User: A proline on a helix of the cobalamin biosynthesis protein CbiX lies beneath this nanobody's CDR2. How does the interface form around it?

Target: MKSLLLIAHGSRRELSNQEVRQLTDQLRIQAGTEFKQVSCAFLELAEPSIEAEIDHCVQQGCSELFILPYFLSAGRHVSEDIPQAIARKQADYPDLRVVVLPYLGASPQLVQVLLHQLNDS

Starting binder: EVQLVESGGGVVQPGGSLRLSCVASRILFDSDVMAWYRQTPGNQRDWLAIIIGERFTAYADSVKGRFTVSRDNAKNTVYLQMNSLRPEDTALYYCRDSSRGYWGQGTLVTVSS

Co-folded model of the target and the binder:
């Protein structure tokens, strides 16, 4: 079974975390029917953590996990913490397959998205 | 059918270096999660390094600072540069495609005087 996991940084400001959760709900509505689970997790400062959510996905029957990093840039923590969490969970679940999609800031479409803001009126 | 082929193992003295290669039979995409593991007799495979794209990497504490993982998608190849080798690094080294669930056959590294 396939799961889609949005990973965000997390914030002490819960309204910021709720924006991520609302985005995740929109992803769940629009994602293909092939994803049985669509959820989010946070690097820090909010629940669930990345590792806790991967555990939850596997407990619900996930065999293939698609990770979508919700970051505009990849700082040192992001570029190391996400791979570290994946590696720890694959040690726990050797049969879990993991695909990591480009982080948002690395999308070839990002510039088009930004320039489209000029046309909204 | 063989999906991943490791090479570059051999016998090396303590303090020496080796570079392992893992050639995939299919195209590697940046989204593919590639990893290196090792196994000693009677033990489970231990994770060593993971690479996602070119820049997202992590290492087990036992090898951090001594081993470097890299990849060249144009050659469908993942590398493990192993420096400052120790006798406890003696093991069968495996490449894994964690996105497709494939393991290589392994390449043997022996560190002894």
């Amino acid at each position: 079974m396939k799961s889609l996991l949005l990973i965000a940084h997390g914030s002490r400001r819960e309204l910021s975390n709720q924006e991520v959760r609302q985005l995740t709900d929109q992803l769940r509505i629009q994602a293909g029917t092939e994803f049985k689970q669509v959820s989010c997790a946070f690097l820090e400062l909010a629940e669930p953590s990345i590792e806790a959510e991967i555990d939850h996905c596997v407990q619900q029957g996930c065999s293939e996990l698609f990770i979508l990093p919700y970051f505009l840039s990849a700082g040192r923590h992001v570029s190391e913490d996400i791979p570290q969490a994946i590696a720890r969970k694959q040690a726990d679940y050797p049969d879990l397959r993991v695909v990591v999609l480009p982080y948002l800031g690395a999308s070839p479409q990002l510039v088009q998205v930004l320039l489209h803001q000029l046309n909204d009126s | 059918e063989v999906q991943l082929v490791e090479s570059g193992g051999g016998v090396v003295q303590p303090g020496g270096s080796l570079r392992l290669s893992c050639v995939a039979s299919r195209i590697l995409f940046d989204s593919d999660v590639m990893a290196w593991y090792r196994q000693t007799p009677g033990n489970q495979r231990d994770w060593l390094a993971i690479i996602i794209g070119e820049r997202f990497t992590a290492y087990a504490d036992s090898v951090k600072g001594r081993f470097t993982v890299s990849r060249d998608n144009a050659k469908n190849t993942v590398y493990l540069q192993m420096n400052s080798l120790r006798p406890e690094d003696t093991a069968l080294y495996y490449c894994r495609d964690s996105s497709r669930g494939y393991w290589g056959q392994g390449t043997l590294v022996t560190v002894s005087s």

Reply: Every structure and binding effect here is computed, not measured. Numbering is sequential along each chain, without an antibody scheme. The proline, target P83, meets binder I50, I52 and A58. Nearby, binder F56 rests against target A74, S79 and Y103, while binder S31, S98 and S99 hydrogen-bond to a target strand.

User: Does the V33L, A58V variant enhance binding?

Reply: No, it sharply reduces predicted binding. In CDR1, L33 only grazes target V98, against which valine sat snugly. Binder V58 still meets target P83 and Q84, but neighboring T57 loses its backbone bond to target S79. The added bulk may displace the binder.

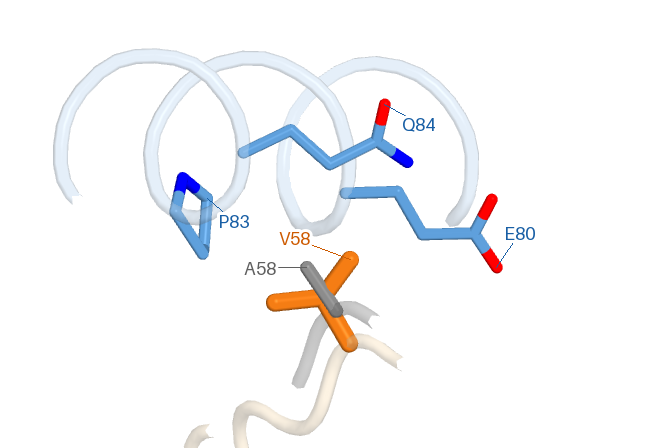
A58V is shown with the old side chain gray, the new one orange, and target E80, P83 and Q84 blue. Each close-up shows one of several predicted models, with close polar atoms joined by dashes; the text counts only contacts that most of the models share.

User: Does binding survive S31W and S98V intact?

Reply: No, it is predicted to weaken. Both positions keep their backbone bonds, and W31 adds contact with target V99. In CDR3, however, valine trades serine's hydrogen bond to target Q90 for nonpolar contact, possibly a poor exchange.

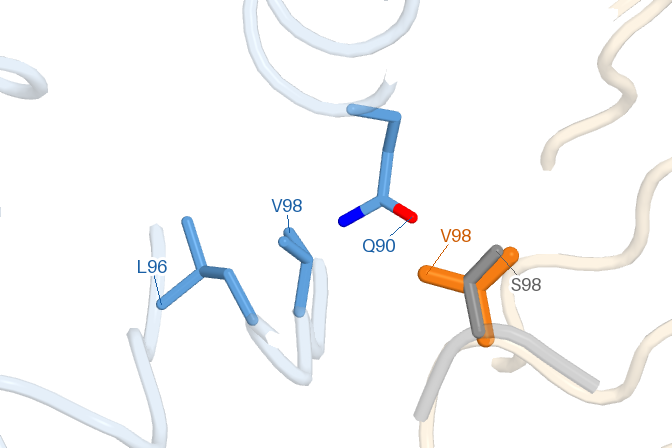
S98V is shown beside target Q90, L96 and V98.

User: Is the D30S, S31E variant likely to gain or lose affinity?

Reply: It is expected to lose a great deal. Binder position 30 has no stable target contact either way, but E31 gives up serine's backbone bond to target V100, and binder V33 leaves target V98. CDR1 seems to slip off the strand.

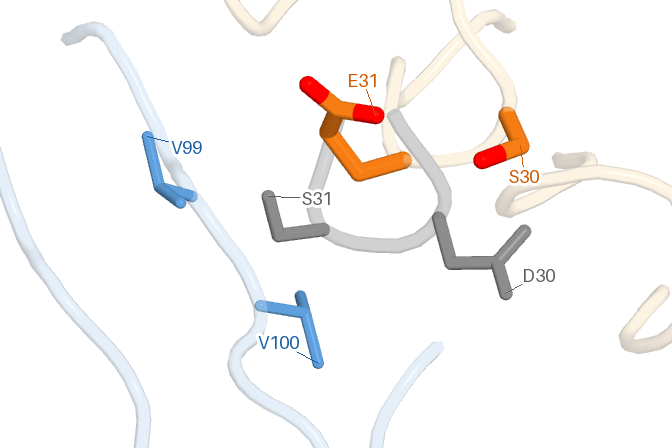
S31E and D30S are shown with target V99 and V100.

User: Does S99G enhance binding?

Reply: No, modelled binding falls steeply. Serine's side chain bonded to the backbone of target V98, whereas glycine uses its own backbone. Losing the hydroxyl, or loosening CDR3, may be the cost.

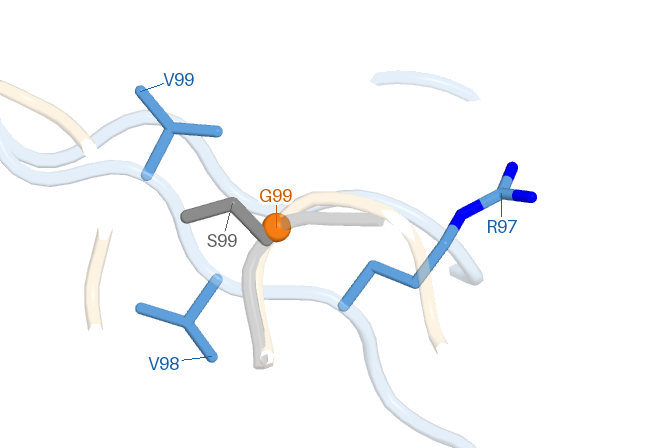
S99G is shown beside target R97, V98 and V99.

User: Does binding hold up under S31N and R96L?

Reply: No, it weakens in the prediction. N31 loses the backbone bond to target V100. In CDR3, leucine lies against target Q90, whereas arginine bonded to the backbone of target P94. New framework contacts apparently fail to compensate.

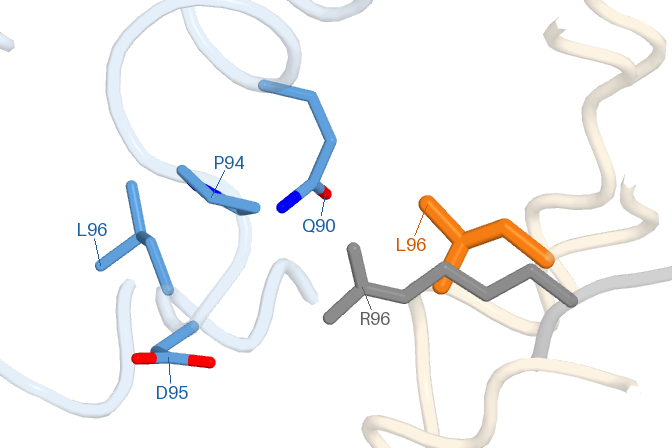
R96L is shown with target Q90, P94, D95 and L96.

User: Assess whether S99A is likely to gain or lose affinity.

Reply: A large loss is predicted. Like glycine, alanine bonds to target V98 only through its backbone. Since alanine is less flexible, the missing hydroxyl becomes the likelier explanation for both trials.

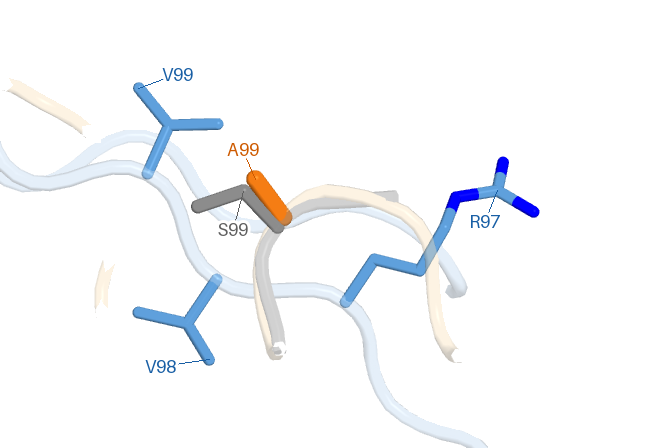
S99A is shown beside target R97, V98 and V99.

User: Do R55H and S98Q enhance binding?

Reply: No, computed binding is much reduced. In CDR2, R55 brushed target A74, S79 and Y103, while histidine brushes only S79. Binder Q98 preserves serine's bonds to target Q90 and V98, so the contacts leave this large drop unexplained.

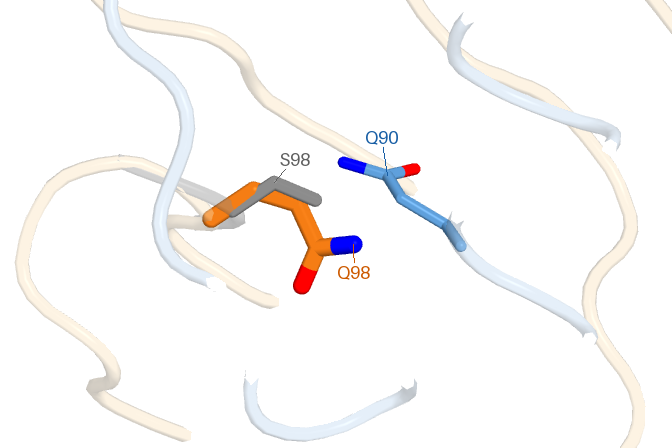
S98Q is shown with target Q90.

User: Does binding survive I50T and F56L intact?

Reply: No, it is expected to weaken. Binder I50 covered target P83, I86 and A87, but the smaller, polar threonine scarcely reaches A87. Binder L56 exchanges target A74 and Y103 for V78 and P83. Together, these replacements probably bury less nonpolar surface.

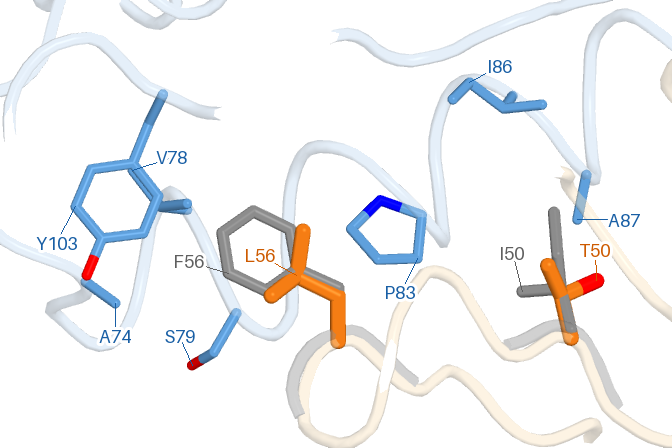
F56L and I50T are shown with target A74, V78, S79, P83, I86, A87 and Y103.

User: Would R96L with S99N gain or lose affinity?

Reply: It is predicted to lose heavily. The original side chains bonded to the target backbone at P94 and V98. The variant cannot be placed reliably, so its contacts are unknown.

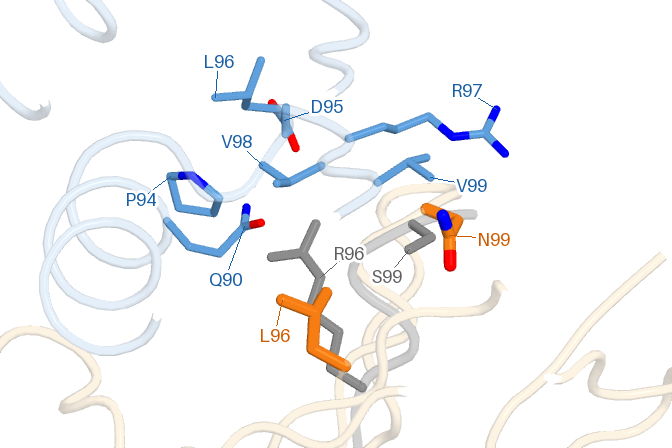
S99N and R96L are shown with target Q90 and P94 through V99.

User: Does the F56K, T57L variant enhance binding?

Reply: No, predicted binding drops sharply, and no dependable pose emerges. Lysine may suit phenylalanine's largely nonpolar patch poorly, though replacing T57, whose backbone bonded to target S79, could also matter.

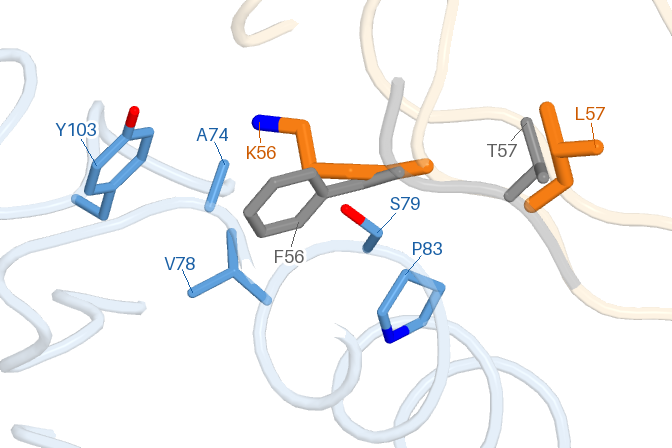
F56K and T57L are shown with target A74, V78, S79, P83 and Y103.

User: Does binding come through S31D intact?

Reply: No, modelled binding weakens greatly, and the binder's placement becomes uncertain. Serine bonded to target V100 through its backbone, yet the side chain evidently matters. As with glutamate, a negative charge may sit badly beside the target's valines.

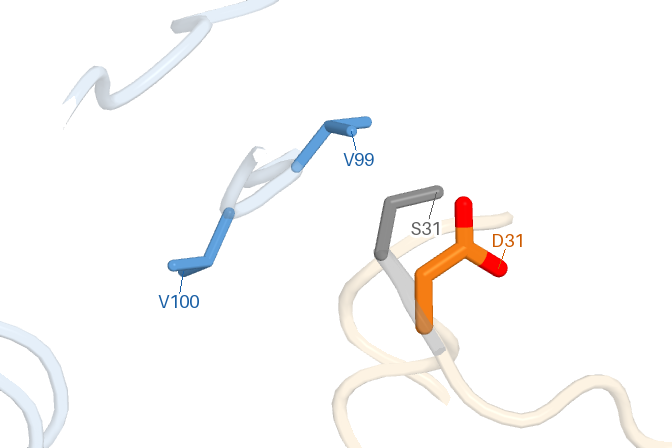
S31D is shown beside target V99 and V100.

User: Assess whether A58S is likely to gain or lose affinity.

Reply: A steep loss is expected. Serine meets target P83 and Q84 just as alanine did, so the contacts offer no explanation. Burying a hydroxyl against the helix might be costly.

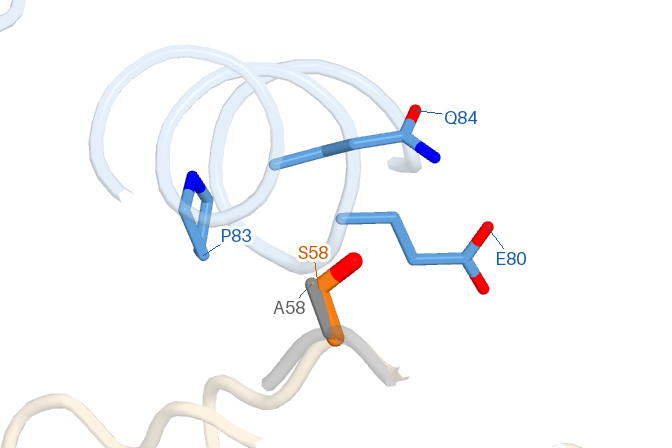
A58S is shown with target E80, P83 and Q84.

User: Do F56W and S99G enhance binding?

Reply: Yes, they enhance predicted binding, and both carry forward as the new reference, replacing the starting design. The larger tryptophan keeps target A74, S79 and Y103 and adds P69, V78, I82 and P83. Binder G99 again bonds to target V98 through its backbone. Because S99G alone fared much worse, tryptophan probably supplies the gain.

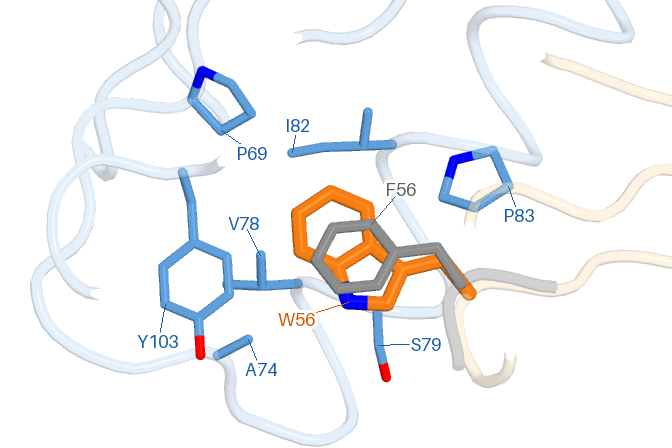
F56W is shown with target P69, A74, V78, S79, I82, P83 and Y103.

User: Does the reference's binding survive R96H intact?

Reply: Yes, and it is predicted to improve, so H96 joins the reference. Histidine gives up arginine's bond to target P94 and settles against target Q90. Binder S98 now bonds to the backbone of target V98 through its side chain instead of its backbone. The compact ring may seat CDR3 better, though leucine also reached Q90 in a pair that fared worse.

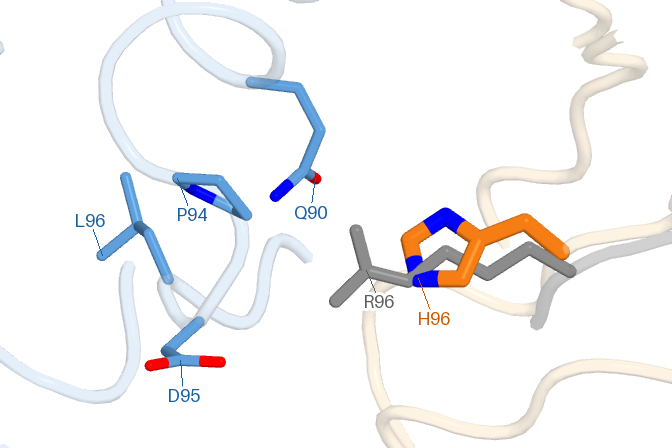
R96H is shown with target Q90, P94, D95 and L96.

User: Is G99N likely to gain or lose affinity?

Reply: It is predicted to fall far below the reference. Asparagine loses glycine's backbone bond to target V98 and only skims the strand, while binder S31 loses its bond to target V100. The larger side chain may disturb the pairing along that strand.

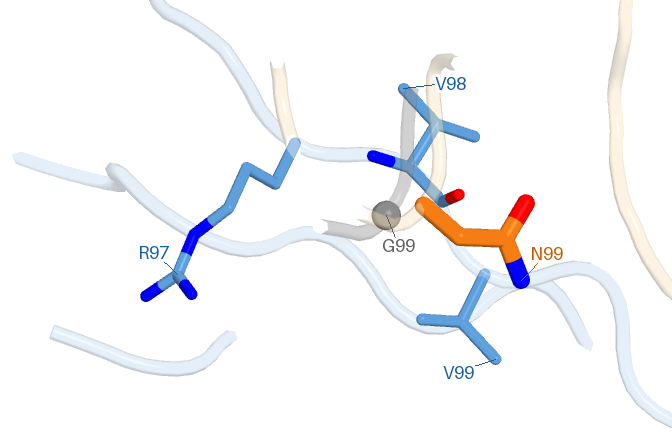
G99N is shown beside target R97, V98 and V99.

User: Does the I50Y, W56F variant enhance binding?

Reply: No, computed binding is far weaker, with no trustworthy pose. Phenylalanine presumably surrenders tryptophan's extra reach, and tyrosine may crowd the target helix where isoleucine fitted. This trial cannot separate the two.

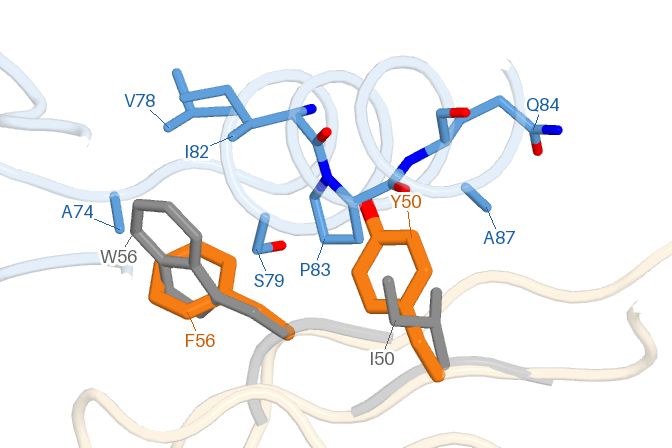
W56F and I50Y are laid onto the earlier design's pose, with target A74, V78, S79, I82, P83, Q84 and A87.

User: Which design is best overall?

Reply: The one carrying F56W, R96H and S99G, which is predicted to bind far better than the start, with a confidently modelled interface.

Final binder: EVQLVESGGGVVQPGGSLRLSCVASRILFDSDVMAWYRQTPGNQRDWLAIIIGERWTAYADSVKGRFTVSRDNAKNTVYLQMNSLRPEDTALYYCHDSGRGYWGQGTLVTVSS

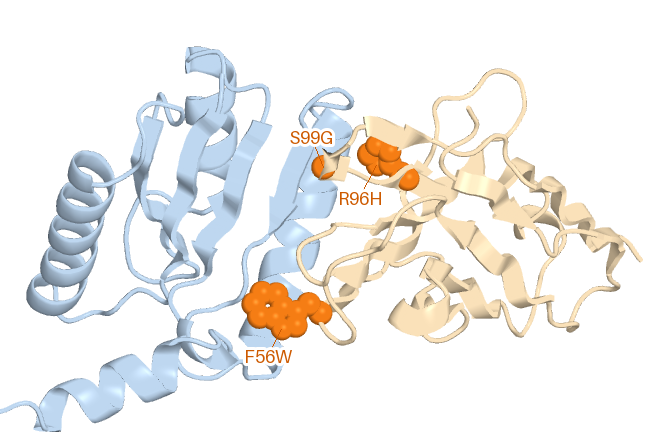
The whole final complex shows the target pale blue, the binder pale orange, and side chains that differ from the start as orange spheres.

User: What does this target want from a binder?

Reply: Around target P83, the predictions favor close nonpolar packing from CDR2: a broad tryptophan at 56, isoleucine at 50 and a small alanine at 58, with T57's backbone bonded to target S79.

Along target V98 to V100, they favor small binder residues that preserve hydrogen bonds to the strand's backbone, namely serine at 31 and 98 and serine or glycine at 99. Glycine succeeded only alongside W56, and serine remains untested in that setting. Against target Q90, they favor binder H96.

They argue against acidic residues at binder position 31, serine at 58, and alanine or asparagine at 99. Leucine or lysine at 56, threonine or tyrosine at 50, and extra bulk at 33, 58 or 98 also look unfavorable, although those appeared only in paired replacements.